The binder covers an exposed β-strand on a DUF971 family protein from Collimonas, along with neighbouring strands and loops that mix nonpolar and acidic side chains. All structures and binding outcomes here come from computation, and none has been measured.

Target sequence: MKQVDTLSYLRNSNLLEIIRLDGSCLQITGRKLRLACRCGDCCSDRQQDLPPVDAEPAFKVEAVEAVGSYGIRLFFEDGHNRGIYPWSYLEQIGDMDIERRLPI

Starting minibinder sequence: GPPPVHIRFRGLTILIPLPPEPSPNYAEEVRRRARRAIRRNIRRLLRQGEISPREGREDFREAMRSVERQLAQ

Backbone model:
């Protein structure tokens, strides 16, 4: 797991950018972040095969807060804000092809 | 421990994550990381035509003042 130097949230592009200490960069869209949310409600919805959220405000990140030294909490424009994303999970999200795993 | 440093301007939020164990040079490390991240993002805004060079210089100064205020807490 590579250490994070800085994280930038680009509201106009709806893009999370992580710069690692080695200078490499990870970029994750707000849509990918929402589809990967692992809060209790999102996990429960997936277990019940409920359709994913599909309204545009649900994919727009409104605010980002640090959670201690280990990750971030995301606030989406639809009011969803219970998701915690550790740095290691953000790395995993960057490697995922999450669109292929969307429910039918 | 001290709260993470955050910088907001022009629809950007930059977070400087804290190291697990702060060093005697913690404040200088935060400043160094902040300058890099702020410059990177200002260059992006300039390339995109979102700001003028004058606005970029003003944004940099204001962002670094915010960093200093947070480090002083």

The binder's second strand pairs with the target's through backbone hydrogen bonds, from binder G11, T13 and L15 to target R11, Y9 and L7 respectively. Its first helix lies alongside. Each variant is made from the current lead, initially the starting design, and compared with it.

## Variant 1: P17L

Binder P17, in the loop after the second strand, rests against target V4, D5 and W87. With leucine there, the design is predicted to bind worse. L17 still touches V4 and W87 and adds a backbone hydrogen bond to D5, so the contacts do not explain the loss. Proline's rigidity may help shape the loop.

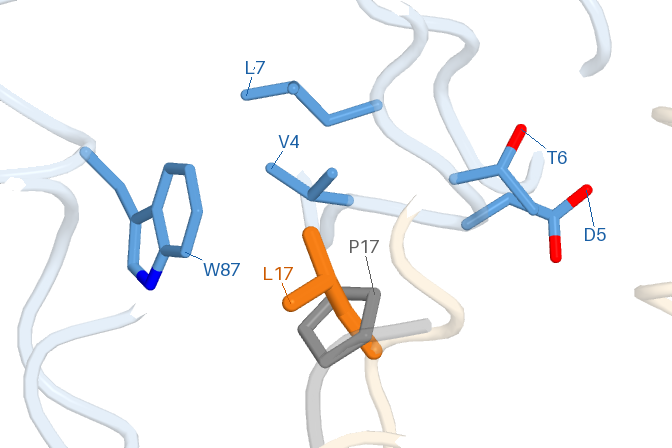
P17L beside target V4, D5 and W87, with the old side chain gray, the new one orange and target residues blue. Throughout, dashed lines are the polar contacts of just the one model drawn; a bond that most other predictions lack is treated as absent in the text.

## Variant 2: R33Y

R33, on the binder's first helix, lies against target D5 and forms a salt bridge with it. The predicted effect of tyrosine is strongly negative. No reliable bound arrangement emerges, so its contacts are unknown. Losing the positive charge and adding a stiff ring could each contribute.

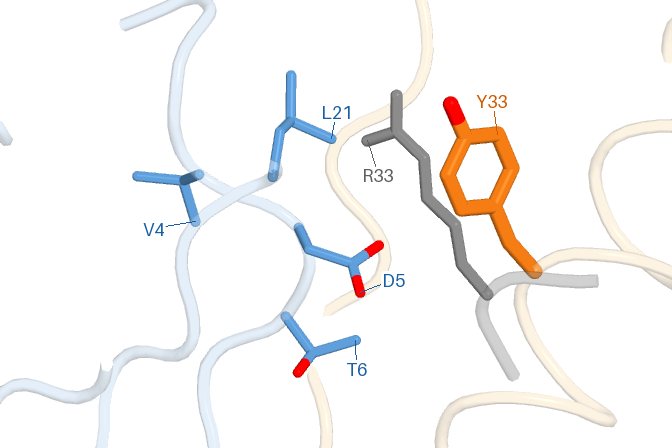
R33Y with target V4, D5 and T6.

## Variant 3: R33M

Methionine replaces the same binder arginine, the partner of target D5. Computed binding goes down. M33 still leans on D5 but cannot form a salt bridge, which suggests that a long, flexible chain does only part of arginine's job.

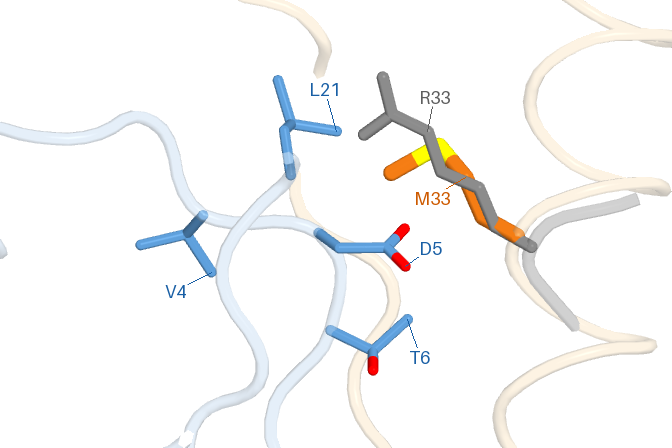
R33M near target D5 and its neighbours V4 and T6.

## Variant 4: L12A

L12, on the binder's second strand, packs against target L10. Trimming it to alanine is predicted to be harmful. A12 only grazes target Y9 and L10, and its methyl group is probably too small to cover this nonpolar spot.

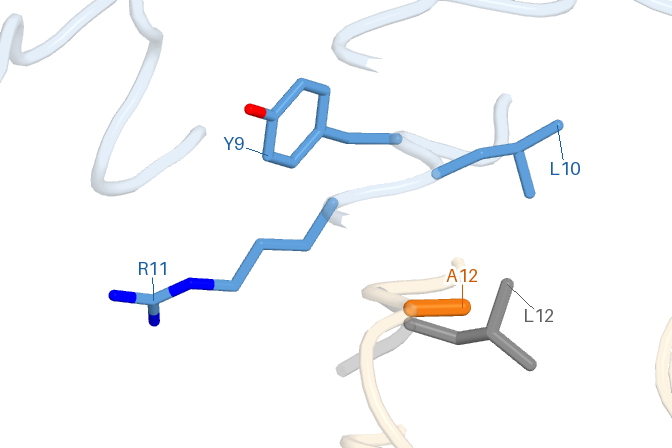
L12A opposite target Y9, L10 and R11.

## Variant 5: H6Y

Binder H6 sits on the first strand and has no consistent contact with the target. Tyrosine is predicted to boost binding greatly, and this variant becomes the current lead. Y6 lies against target E65 and hydrogen bonds to the backbone of A66, although binder L12 loosens its contact with target L10. The longer ring and its hydroxyl seem to reach a strand that histidine does not engage.

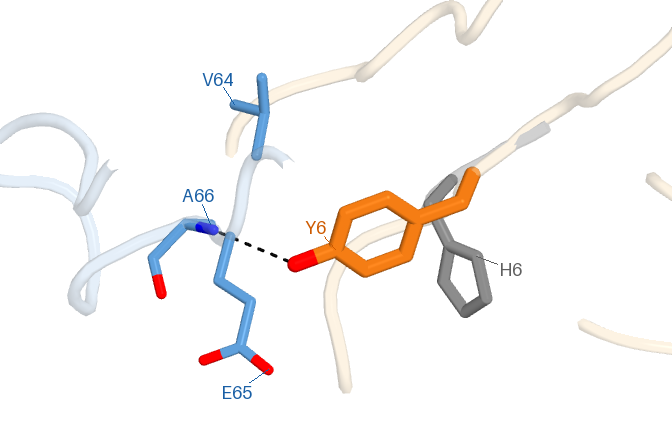
H6Y alongside target V64, E65 and A66.

## Variant 6: R33N

In the new lead, binder R33 still pairs with target D5, and here it becomes asparagine. This variant is predicted to bind far worse. N33 touches D5 and hydrogen bonds to it, and binder E29 is no longer close to that like charge. A short, neutral amide appears to be a poor substitute for the salt bridge.

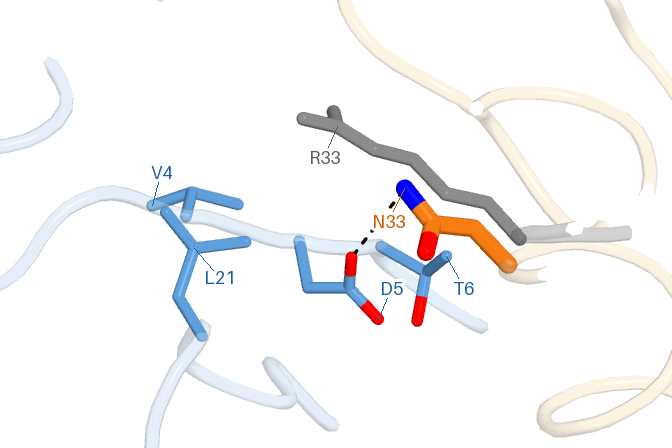
R33N shown with target V4, D5 and T6.

## Variant 7: R44Y

R44, farther along the binder's first helix, packs on target L10 and makes a salt bridge with E17. Tyrosine is predicted to diminish binding. Y44 keeps the L10 contact and hydrogen bonds to target S13, but that probably does not repay the lost charge pairing.

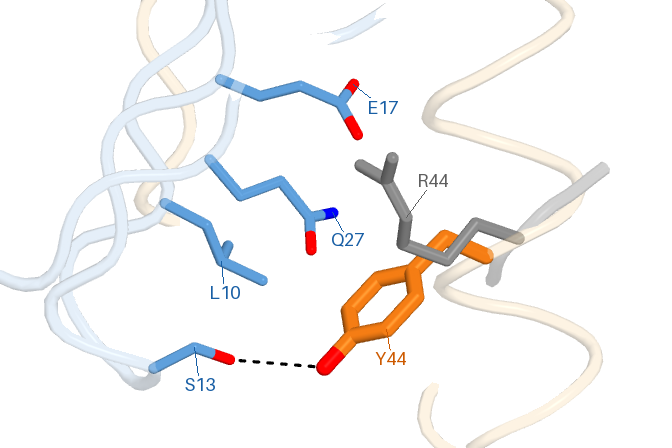
R44Y among target L10, S13, E17 and Q27.

## Variant 8: R40T

One helical turn earlier, binder R40 lies on target I19 and, in the current lead, also forms a salt bridge with E17. The predicted effect of threonine is negative. T40 has no lasting contact with the target, though binder L12 settles back onto target L10. Threonine likely lacks both the reach for I19 and the charge for E17.

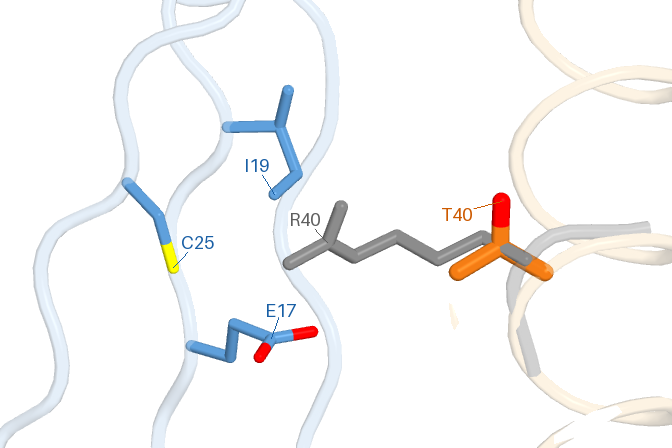
R40T facing target E17, I19 and C25.

## Variant 9: L12Y

Binder L12, which only brushes target Y9 and L10 in the current lead, is changed to tyrosine. Computed binding drops. Y12 does pack against L10, so the contacts alone do not account for this. A large ring with a polar tip may fit the space less well than an aliphatic side chain.

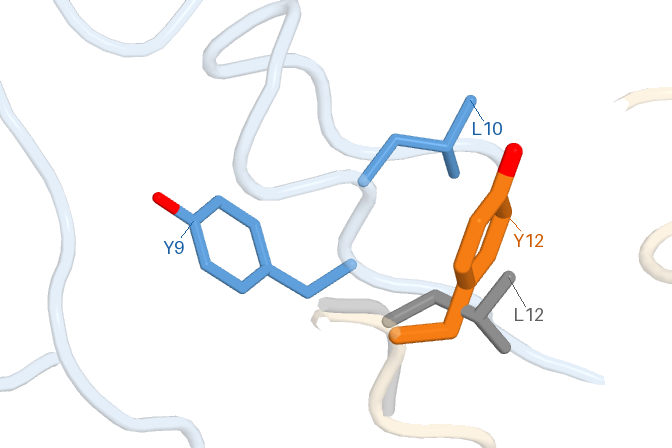
L12Y next to target Y9 and L10.

## Variant 10: E29D

E29, on the binder's first helix, holds its negative charge near target D5. Shortening it to aspartate is predicted to be helpful, and the lead now carries H6Y+E29D. D29 makes no regular target contact, while binder R33 gains a hydrogen bond to the backbone of D5 and binder L12 packs on target L10 again. The shorter side chain probably eases repulsion by keeping its charge farther from D5.

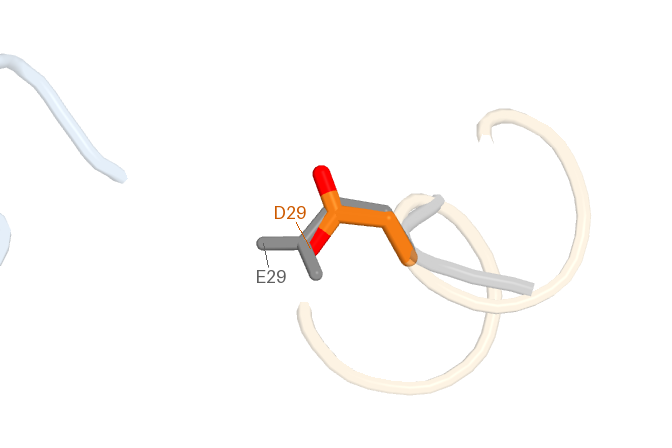
E29D, with no target residue near enough to be drawn.

## Variant 11: L12I

Binder L12, now back against target L10, becomes isoleucine. The design is predicted to bind better, making H6Y+E29D+L12I the current lead. I12 packs on the same target residue, so no new contact explains the gain. Isoleucine keeps leucine's size and nonpolar character, and its β-branching may steady the strand that pairs with the target.

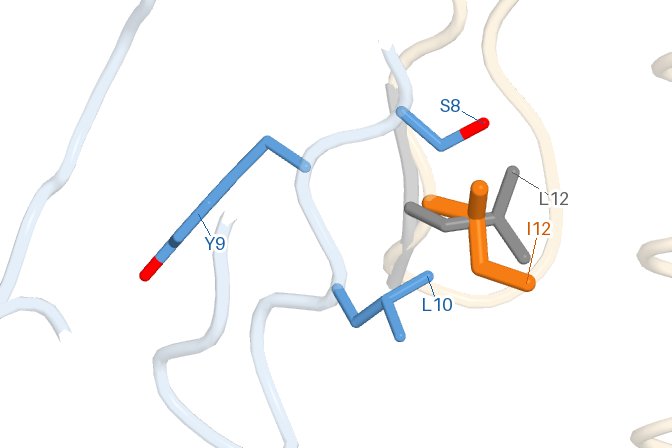
L12I across from target S8, Y9 and L10.

## Variant 12: P20H

P20, in a binder loop, makes only glancing contact with target Q3 and S69. Histidine leaves computed binding about the same, and the lead is unchanged. H20 just skims S69, suggesting that this position lies at the margin of the interface.

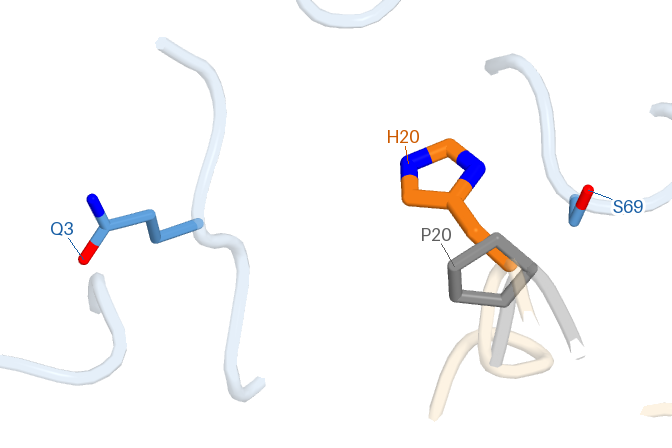
P20H near target Q3 and S69.

## Variant 13: P20L

Leucine takes the place of the same binder proline, at the fringe of target Q3 and S69. The predicted effect is neutral, and proline stays. L20 does pack against S69, but nonpolar contact with a small, polar loop residue apparently adds little.

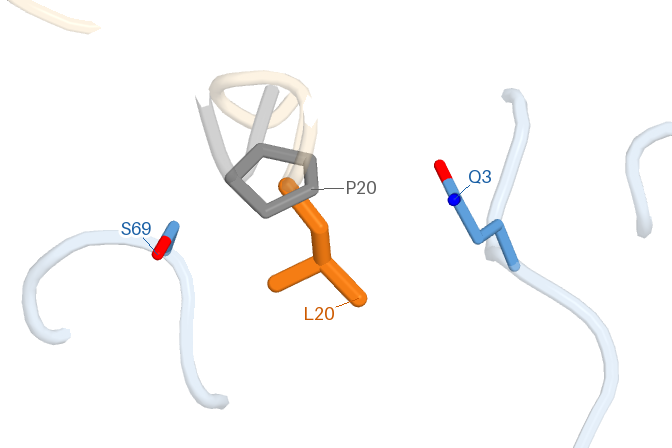
P20L with target Q3 and S69.

## Variant 14: Y6N

Binder Y6, which rests on target E65 and hydrogen bonds to the A66 backbone, is replaced by asparagine. This is predicted to diminish binding. N6 has no stable target contact, although binder P17 picks up packing against target V4. Like the original histidine, asparagine seems too short to span the gap.

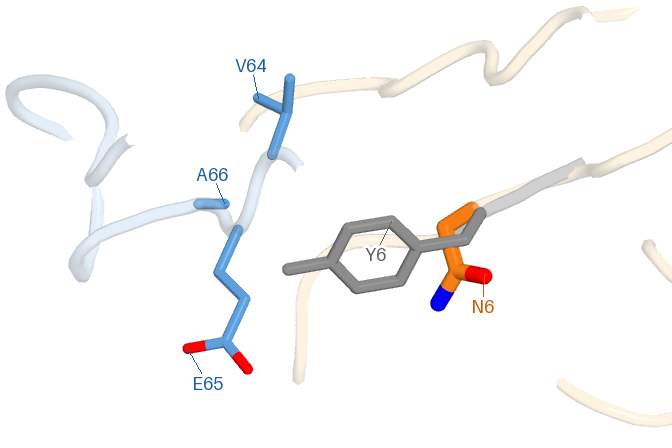
Y6N beside target V64, E65 and A66.

## Variant 15: R36Q

R36, on the binder's first helix, shares target D5 with R33 and forms its own salt bridge to it. Glutamine is predicted to be harmless but no improvement, so the lead keeps arginine. Q36 hardly touches D5. This salt bridge looks dispensable, perhaps because R33 already balances the charge.

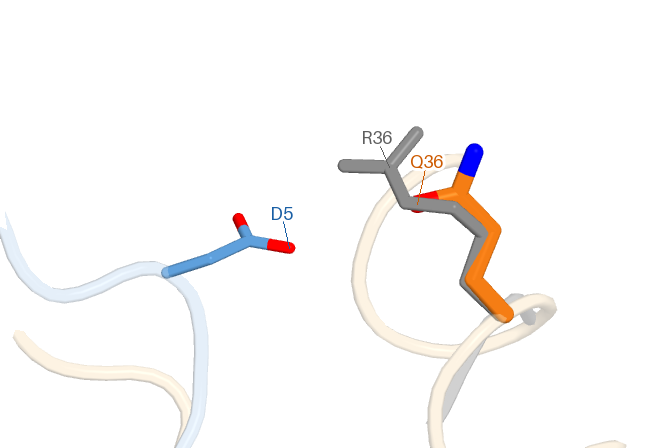
R36Q and target D5.

## Variant 16: R33E

Binder R33, which now holds target D5 by a salt bridge and a hydrogen bond to its backbone, becomes glutamate. Computed binding goes down sharply. E33 packs against target T6 instead, and binder L18 comes to touch target G68. The reversal removes the attraction to D5 and probably adds repulsion.

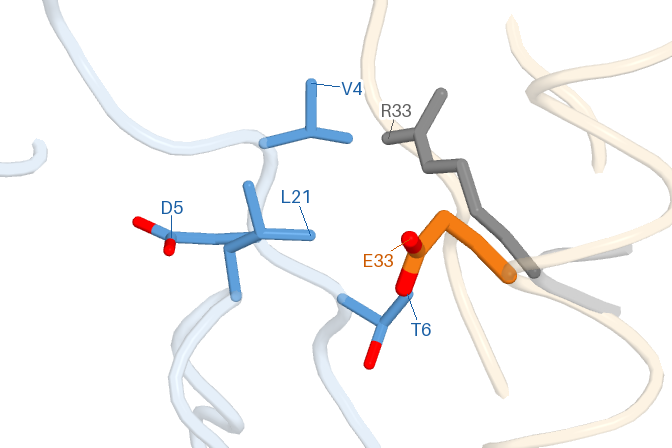
R33E by target V4, D5 and T6.

## Final design

The best design overall carries H6Y+L12I+E29D. It is predicted to bind far better than the starting design, and its interface is modelled with confidence.

Final sequence: GPPPVYIRFRGITILIPLPPEPSPNYAEDVRRRARRAIRRNIRRLLRQGEISPREGREDFREAMRSVERQLAQ

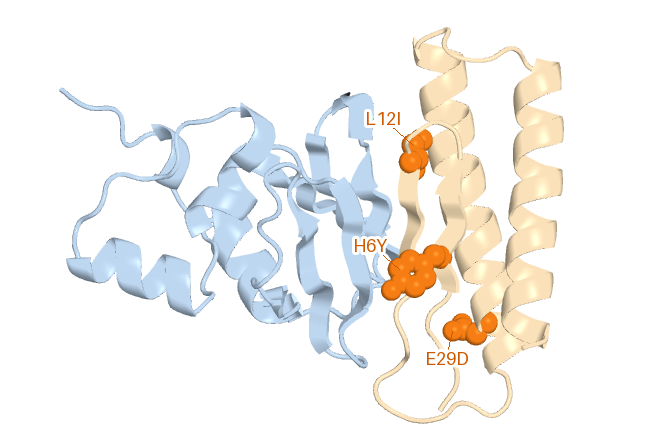
The final complex, with the target pale blue, the binder pale orange and the side chains that differ from the start as orange spheres.

## What the target wants

The predictions favor a binder that pairs its backbone with target L7, Y9 and R11 and supports that pairing with well-fitted side chains. Binder position 6 does best with tyrosine, which reaches target E65 and the A66 backbone. Position 12 prefers a medium-sized aliphatic residue against target L10, with isoleucine ahead of leucine, and both alanine and tyrosine behind it. Proline is favored over leucine at binder position 17, next to target W87.

On the helix, the predictions favor long, positively charged side chains. Binder R33, paired with target D5, is the most sensitive position tested, and every replacement lowers computed binding. Binder R40 and R44 are also worth keeping, as they pair with target E17 while covering I19 and L10. Negative charge reaching toward D5 is best avoided, so aspartate is preferred to glutamate at binder position 29. Positions 20 and 36 tolerate the substitutions tried, with no predicted gain.